A tyrosine sits in the middle of a largely helical site on this target, a 4'-phosphopantetheinyl transferase superfamily protein from Micrococcales. Both helices of the starting design, a 65-residue minibinder, rest against its ring.

Target sequence: MTGQEENVLGMGTWMTLLGYTEFYADGILSALFEKASREVDVGIQYLLKKEANKAYNTWLARKEALAGVFGVRITELSSWARLDAAIWVRNGIAHGSGGLTRMQKAQEAGKAILVGVPLNEGRLVLSAMSVATCADVCCEFVEELDLATRKELSQS

Starting binder: MDRREREEREELREFVLFDLLARLDFLERIEELMKNRGGGSPDFFDEFEDMEDDTWRQVERVREA

Predicted structure:
């Protein structure tokens, strides 16, 4: 019972921490698009709004908007590999209730290992250590994203 | 309730507190980033303060239980 309760609470916190990270990333993107829109003509403002509406759907869309519109390549941040692995773990939580999906089982389980989440018979096992690791990964990413976007957001 | 059951309930309570404190630590780091950010942040970042306050209230409730 205690081990199962720990795993369930850990899954919830894993999802919550990534949610905070996504909310932060979306806020940064929103600020970037708003600043860019103030610097261009109405026609280009329309195009920027269309691109902004696409940017908040997935991590792929966030990556493409940051790199393609603002020159911020988050995949080159030192924290990205671990954050990407944390997102992979989140997918197992959200879609498999801690069991790996068929597509995830076909993929290498190295991502779970990268963020310190053991597998037991194809199921993710989360603990207090897992929660601490996820928090560190998310904090490192938001700090690096803040630094990487500070110059762009200070242009005026 | 026997000794084993008391120990298991206390272990769960301690994990719940650890879990909430991990969330609070992350939110406090975000708040520090927002304080250090130049050029005025949008109202969007005020929501992190609300999330932090809510999380702190949950910690207080668990400690009082």
């Amino acid at each position: 019972m205690t081990g199962q309760e720990e795993n369930v609470l850990g899954m919830g916190t894993w999802m919550t921490l990534l949610g905070y990270t996504e909310f932060y990333a979306d806020g940064i993107l929103s600020a970037l698009f708003e600043k860019a829109s103030r610097e261009v003509d109405v026609g280009i403002q329309y195009l920027l709004k269309k691109e902004a509406n696409k940017a908040y759907n997935t991590w792929l869309a966030r990556k493409e908007a940051l790199a393609g519109v603002f020159g911020v390549r988050i995949t080159e941040l030192s924290s990205w590999a671990r954050l990407d692995a944390a997102i992979w773990v989140r997918n197992g939580i959200a879609h498999g209730s801690g069991g790996l999906t068929r597509m995830q089982k076909a993929q290498e389980a190295g991502k779970a290992i990268l963020v310190g989440v053991p597998l037991n018979e194809g199921r993710l096992v989360l603990s207090a250590m897992s929660v601490a690791t996820c928090a560190d990964v998310c904090c490192e990413f938001v700090e690096e994203l803040d630094l990487a976007t500070r110059k762009e957001l200070s242009q005026s | 309730m026997d000794r084993r059951e008391r120990e298991e309930r206390e272990e769960l309570r301690e994990f719940v507190l650890f879990d909430l404190l991990a969330r609070l630590d992350f939110l406090e780091r975000i708040e520090e980033l927002m304080k250090n950010r130049g050029g005025g942040s949008p109202d969007f970042f005020d929501e992190f303060e609300d999330m932090e306050d809510d999380t702190w209230r949950q910690v207080e409730r668990v400690r009082e239980a």

That tyrosine is the target's Tyr20, and the site extends from it toward Leu9 at one end and Asp146 at the other. Every structure and effect described here is computed, by comparing predicted complexes, and none is measured. Substitutions are always in the binder, and each mutant is built on and compared with the current lead, initially the starting design.

## Mutant 1

Binding after Phe18Met, Arg37Asn and Phe48Asp is predicted to be far worse than that of the current lead, which stays. In the lead, Phe18 covers the target's Ala128 and Val131, Arg37 forms a salt bridge with Asp146 and a hydrogen bond with Thr149, and Phe48 lies against Phe23 and Tyr24. The mutant has no reliable pose, but placing a carboxylate against those aromatic rings is one plausible cost.

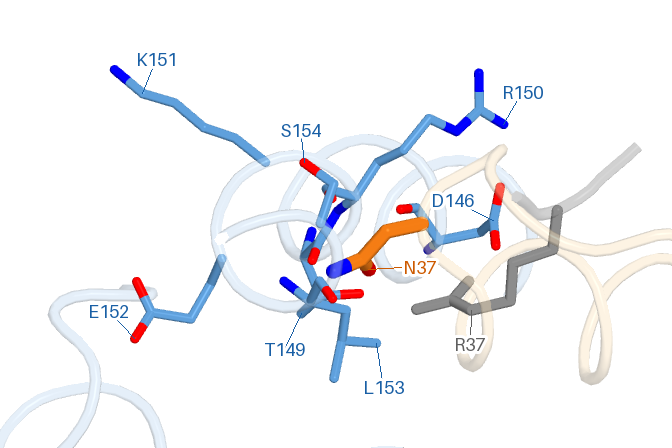
Arg37Asn laid onto the earlier design's pose near the target's Asp146 and Thr149, with the old side chain gray, the new one orange and target residues blue. Throughout, dashed lines are the polar contacts of just the one model drawn; the text goes by what most predictions agree on, which may be fewer bonds.

## Mutant 2

With Phe15Val and Ile30Phe, binding is expected to decrease, so the lead is unchanged. Both positions are on the first helix, where Phe15 spans the target's Glu6, Leu9, Ser127 and Ala128, and Ile30 meets Tyr24. Valine may be too short for its patch, or phenylalanine too bulky for its own. The mutant's placement is too uncertain to tell.

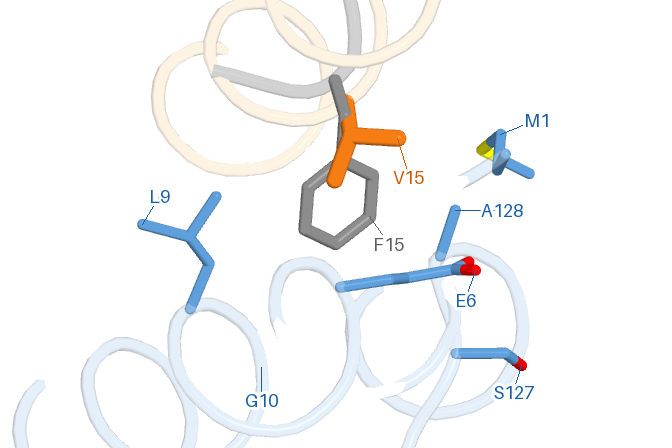
Phe15Val beside the target's Glu6, Leu9, Ser127 and Ala128.

## Mutant 3

My guess from the prediction is that Leu12Phe with Leu33Ser weakens binding, and the pair is dropped. Leu12 only grazes the target's Glu5 and Leu9, whereas Leu33 nestles against Val142, Glu143 and Asp146. No dependable complex emerges, though a small, polar serine would probably leave that surface uncovered.

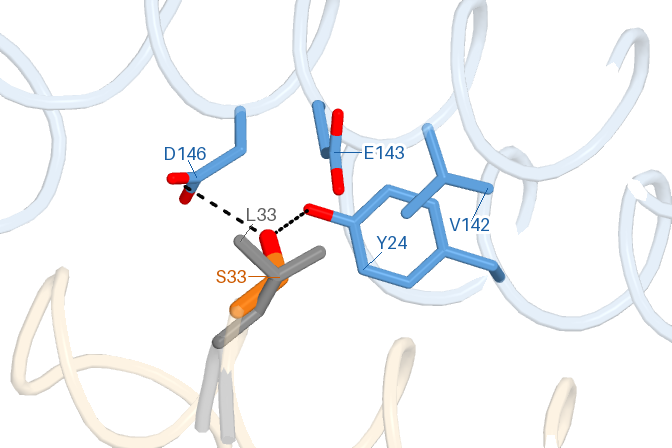
Leu33Ser near the target's Val142, Glu143 and Asp146.

## Mutant 4

The binder is altered by Phe26Arg and Phe48Trp. Its predicted grip is thereby greatly loosened, and neither is kept. Phe26 occupies a hydrophobic pocket formed by the target's Leu17, Tyr20, Cys138, Cys139 and Val142. Burying a charge there should be costly, and tryptophan may also crowd position 48 on the second helix. Both ideas are inferences, since the mutant cannot be placed with confidence.

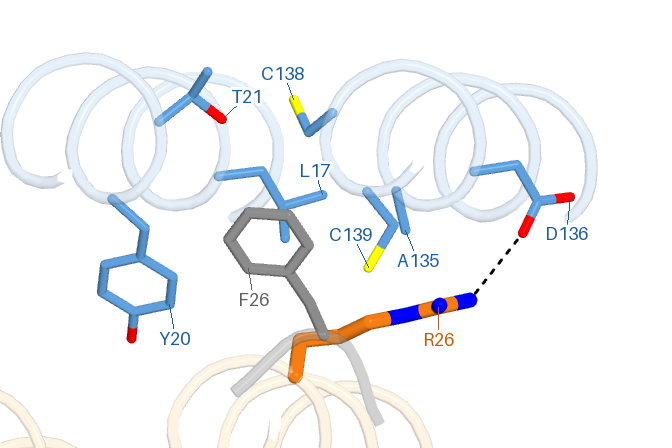
Phe26Arg among the target's Leu17, Tyr20, Cys138 and Cys139.

## Mutant 5

Engineered into the current lead, Asp19Ser and Leu33Arg loosen predicted binding and are discarded. Asp19 hydrogen-bonds to the target's Thr13, which a shorter serine may not reach. Arginine might seem to suit the acidic Glu143 and Asp146, but it displaces the leucine that also covers Val142. The new contacts remain unresolved.

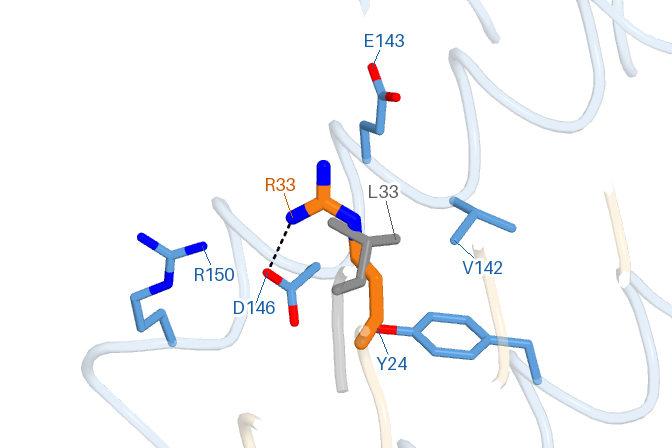
Leu33Arg near the target's Val142, Glu143, Asp146 and Arg150.

## Mutant 6

Binding after Ala22Leu, Arg37Gln and Gly39Asn is predicted to be far better, and this mutant becomes the current lead. Ala22 hardly reaches the target's Val131, while leucine covers both Val131 and Ala135. Gln37 gives up arginine's salt bridge but hydrogen-bonds to the side chain and backbone of Asp146. In the loop, Asn39 meets Ala31 and Leu153, where glycine had no lasting contact.

Elsewhere, the binder's Arg29 shifts from the target's Cys139 to Glu143, Leu33 gains Tyr24, and Glu8 makes a backbone hydrogen bond with Met1. Covering more nonpolar surface probably helps, although the credit cannot be divided among the substitutions.

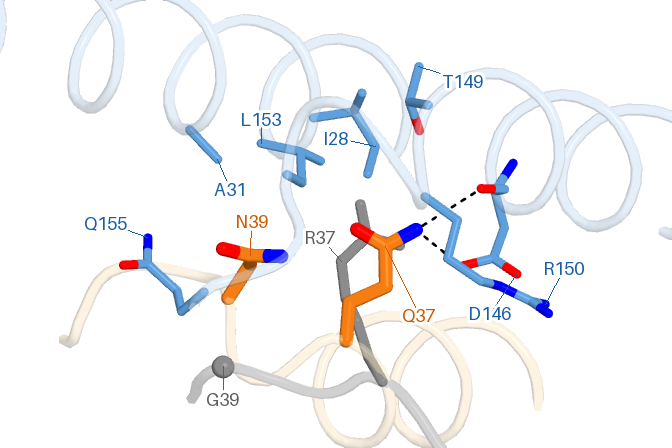
Arg37Gln and Gly39Asn near the target's Ala31, Asp146 and Leu153.

## Mutant 7

With Arg23Val, Phe26Tyr and Met51Asn, binding is expected to fall sharply, and the lead stands. All three original residues touch the target's Tyr20. Arg23 also lies along Thr16 and hydrogen-bonds to Thr13, while Met51 reaches Phe23. The pose is uncertain, but shortening two side chains and adding a hydroxyl to a hydrophobic pocket could each disturb the center of the interface.

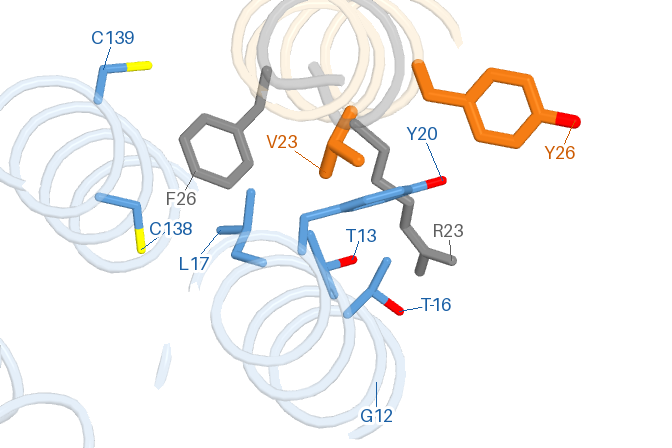
Arg23Val and Phe26Tyr near the target's Thr13, Thr16, Leu17 and Tyr20.

## Mutant 8

Going by the model, Asn39Asp with Phe48Tyr greatly weakens binding, so both are left behind. Asp39 trades packing against the target's Ala31 and Leu153 for a salt bridge with the target's Arg38. Tyr48 stays on Phe23, touches Tyr24 and hydrogen-bonds to the backbone of Tyr20 and Tyr24, while the binder's Glu8 loses its bond to Met1. Polar groups must shed water to pair up, which may be why these new bonds do not pay.

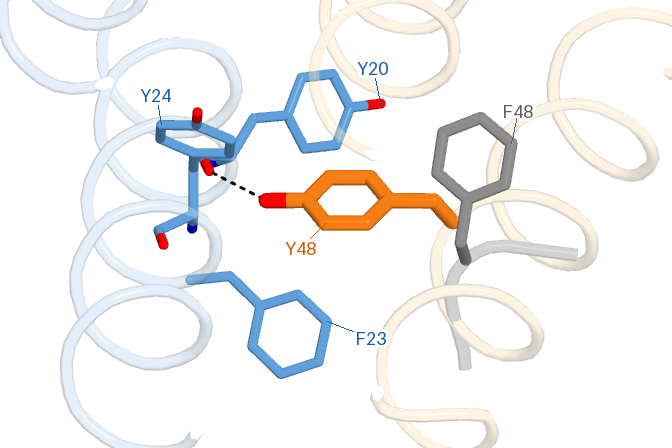
Phe48Tyr against the target's Tyr20, Phe23 and Tyr24.

## Mutant 9

Glu11Lys and Arg29Trp are introduced together. The computed grip is much looser, and the lead is retained. Lys11 still touches the target's Met1 but lacks glutamate's hydrogen bond to its backbone. Trp29 exchanges a salt bridge with Glu143 for packing across Cys139, Val142 and Glu143. Meanwhile the binder's Phe26 and Leu33 both lose Val142, suggesting that the large ring gains its contacts at its neighbors' expense.

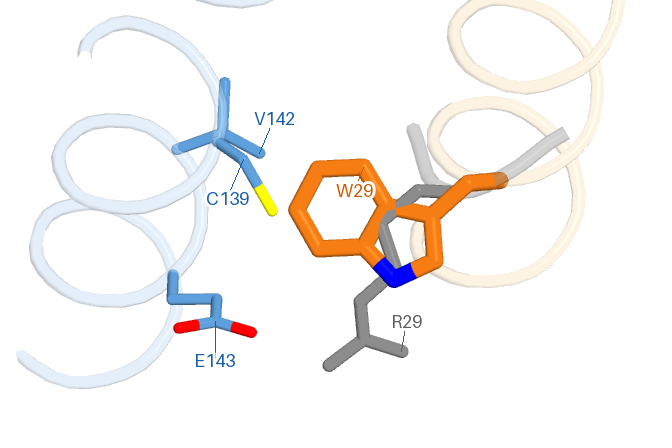
Arg29Trp beside the target's Cys139, Val142 and Glu143.

## Mutant 10

Built into the current lead, Arg29Tyr and Thr55Asn greatly loosen predicted binding and go no further. Arg29 pairs with the target's Glu143, while Thr55, on the second helix, only brushes Tyr20. The mutant lacks a trustworthy pose, but a second setback with an aromatic residue at 29 hints that rings fit poorly there.

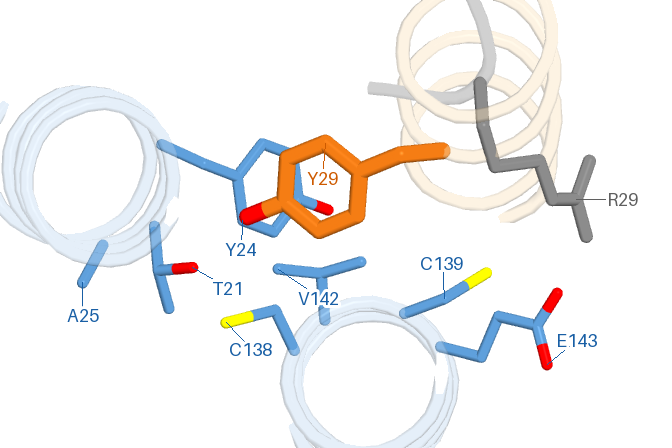
Arg29Tyr laid onto the earlier design's pose near the target's Cys139, Val142 and Glu143.

## Mutant 11

Predicted binding after Phe18Leu and Arg29Ile is on par with that of the current lead, which stays in place. Leu18 loses phenylalanine's contact with the target's Ala128, and Ile29 leaves Glu143 to rest on Cys139. The binder's Thr55 gains a hydrogen bond to Tyr20, while Glu8 loses its bond to Met1. Both the ring at 18 and the salt bridge at 29 appear dispensable, so bulk explains the two previous mutants better than lost charge does.

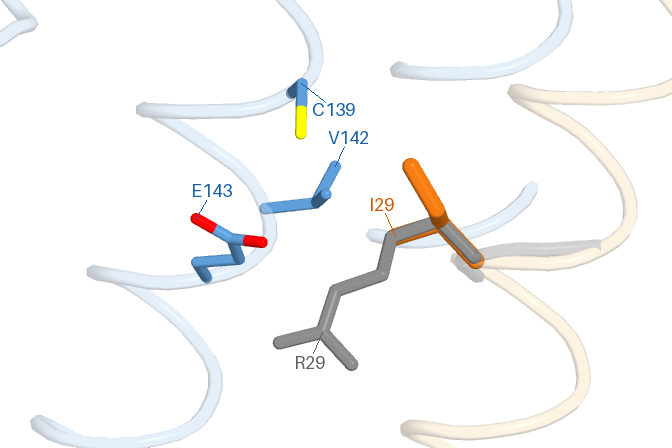
Arg29Ile beside the target's Cys139, Val142 and Glu143.

## Mutant 12

Once Asp2Thr and Gly40Ile are added, binding is expected to increase, making this the new lead. Position 2 has no steady contact with the target before or after. In the loop between the helices, Ile40 now rests on the target's Ile28, which glycine did not engage, although the binder's Asn39 loses its packing against Leu153. The new hydrophobic pairing is the likelier source of the gain, but it is not tested alone.

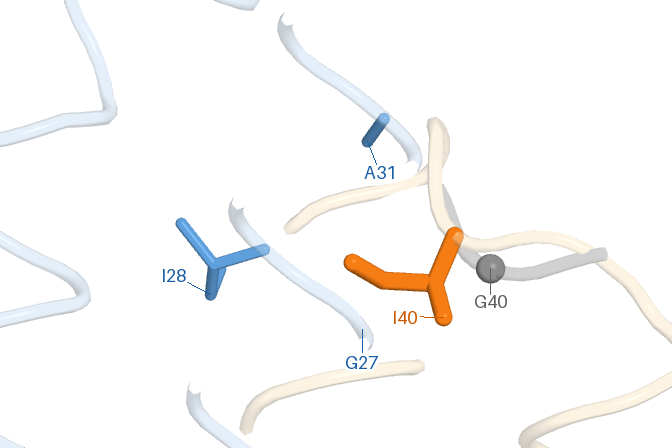
Gly40Ile near the target's Gly27, Ile28 and Ala31.

## Mutant 13

The prediction suggests that Asp19Leu, Arg23Ala and Leu33Arg weaken binding greatly, and none is adopted. Leu19 packs against the target's Leu9, Thr13 and Val131, but both positions 19 and 23 lose their hydrogen bonds to Thr13. Ala23 scarcely reaches Leu17 and Tyr20. Arg33 keeps leucine's partners and forms salt bridges with Glu143 and Asp146, yet sits close to the target's like-charged Arg150. That repulsion and the lost bonds to Thr13 may outweigh the gains.

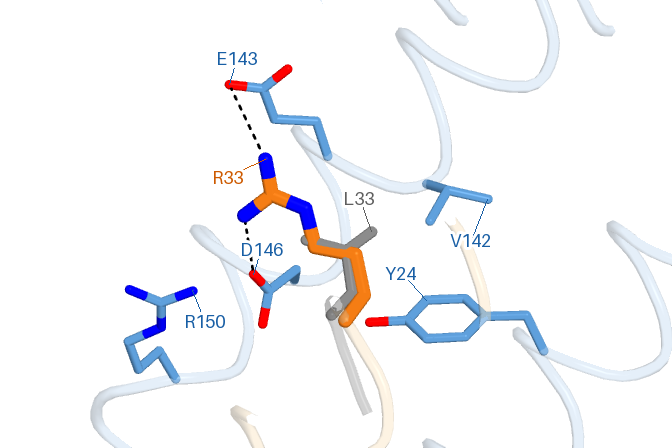
Leu33Arg among the target's Tyr24, Val142, Glu143, Asp146 and Arg150.

## Mutant 14

The binder receives Glu8Arg, Phe44Lys and Glu47Asp. Its modelled grip loosens, so the lead carries on unchanged. Arg8 keeps the backbone bond to the target's Met1, and Asp47 still touches Phe23. The clearest difference is at 44, where phenylalanine covers the target's Phe23, Asp26, Gly27 and Ser30, and lysine retains only Phe23 and Gly27. A flat ring probably suits the surface over a helical glycine better than a flexible, charged chain.

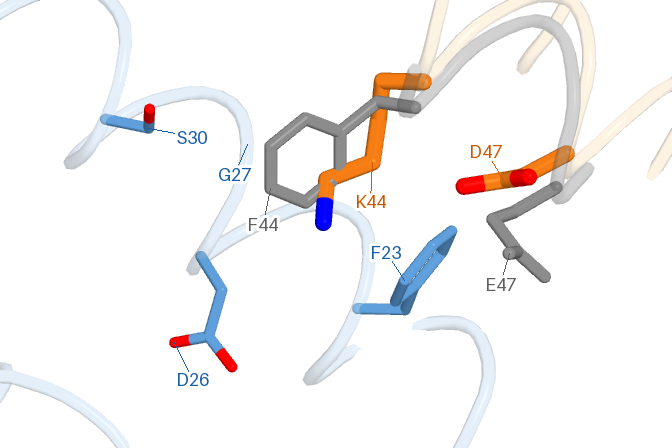
Phe44Lys and Glu47Asp near the target's Phe23, Asp26, Gly27 and Ser30.

## Mutant 15

Placed in the current lead, Leu12Ile, Leu33Val and Glu47Lys sharply loosen predicted binding and are set aside. Ile12 keeps the target's Met1 and Glu5, and Lys47 keeps Phe23. Val33 loses Glu143, while the binder's Arg23 slips off Tyr20 and Phe26 off Val142. These shifts do not fully explain so large a drop, though β-branched isoleucine and valine are less favorable in helices than leucine.

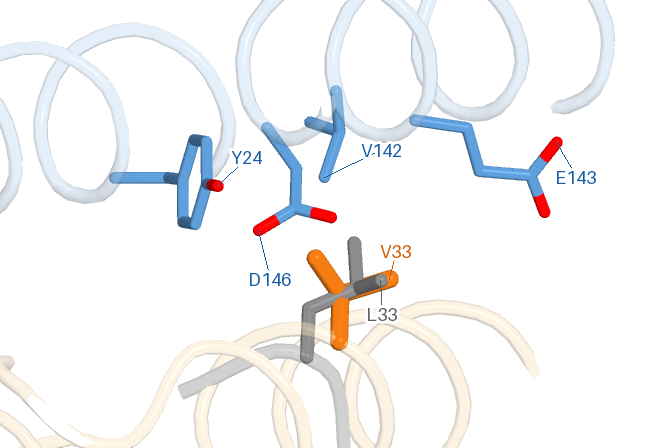
Leu33Val near the target's Tyr24, Val142, Glu143 and Asp146.

## Mutant 16

Binding after Leu12Lys and Phe15Tyr is computed to be about level with that of the current lead, which is kept. Lys12 still touches the target's Met1 and now forms a salt bridge with Glu5. Tyr15 loses Ser127 but holds on to Met1, Glu6, Leu9 and Ala128. This end of the site seems to accept added polarity when a ring remains at 15.

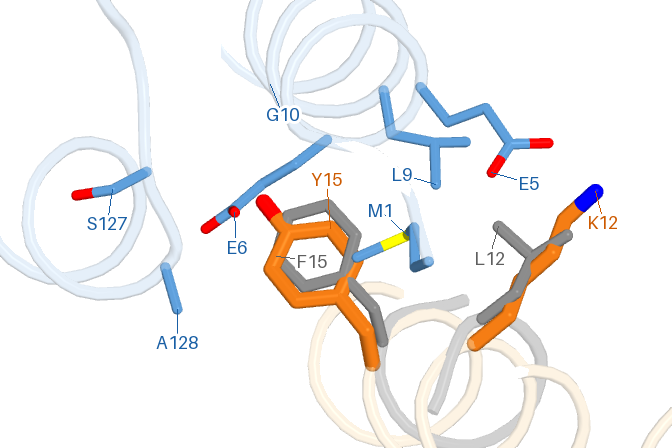
Phe15Tyr and Leu12Lys near the target's Met1, Glu5, Glu6, Leu9 and Ala128.

## Mutant 17

With Phe15Arg, Leu22Tyr and Leu27Phe, binding is expected to drop steeply, and the lead remains. Arg15 keeps most of the ring's partners, forms a salt bridge with the target's Glu6 and hydrogen-bonds to the backbone of Leu126. Tyr22 stays on Ala135 but moves from Val131 to Ala132, and Phe27 meets Tyr20 as leucine does. The contacts alone do not explain the loss, though a charge beside Leu9 or crowding by the larger rings could contribute.

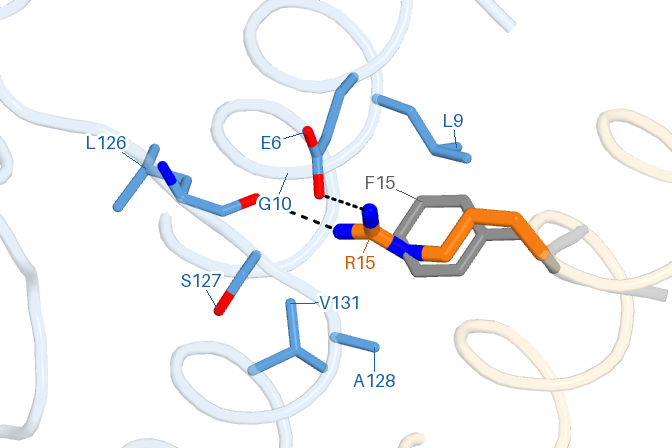
Phe15Arg near the target's Glu6, Leu9, Leu126 and Ala128.

## Mutant 18

My reading of the model is that Phe26Trp with Phe48Leu greatly weakens binding, so neither is carried forward. Trp26 touches the same pocket residues as phenylalanine, but the binder's Arg23 loses its packing on the target's Thr13, and Arg29 its packing on Glu143. Leu48 keeps Phe23 while losing Tyr20 and Tyr24. One side chain may be too large for its site and the other too small.

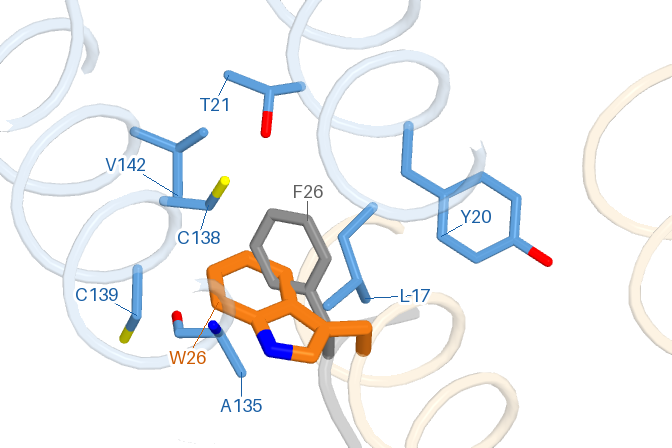
Phe26Trp among the target's Leu17, Tyr20, Cys138, Cys139 and Val142.

## What the predictions favor

The best design is mutant 12, carrying Asp2Thr, Ala22Leu, Arg37Gln, Gly39Asn and Gly40Ile. It has a confidently modelled interface and is predicted to bind far better than the starting design.

Final binder: MTRREREEREELREFVLFDLLLRLDFLERIEELMKNQGNISPDFFDEFEDMEDDTWRQVERVREA

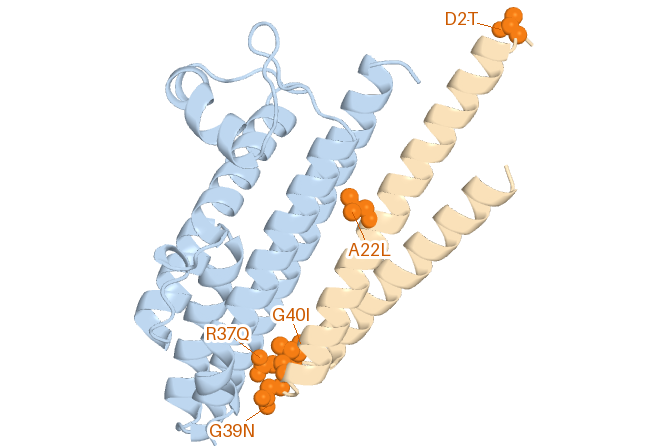
The final complex, with the target pale blue, the binder pale orange and side chains that differ from the start shown as orange spheres.

The predictions favor a hydrophobic center built around the target's Tyr20, with the binder's Phe26 in the neighboring pocket and Phe44 and Phe48 against Phe23. Every mutant replacing one of these phenylalanines fares worse, though always alongside other substitutions. The same holds for Leu33, which covers the target's Tyr24 and Val142, and for Asp19 and Arg23, which hydrogen-bond to Thr13. Position 15 appears to want an aromatic ring over the target's Leu9.

The predicted gains come with filling out small residues: leucine at 22 against the target's Val131 and Ala135, isoleucine at 40 against Ile28, and asparagine at 39 near Leu153, together with glutamine at 37 bonding to Asp146. There is some latitude for lysine at 12, leucine at 18 and isoleucine at 29. The models argue against aromatic bulk at 29, changes of size or polarity at 26 and 48, and giving up a well-fitted hydrophobic side chain at 15 or 33 for the sake of a salt bridge.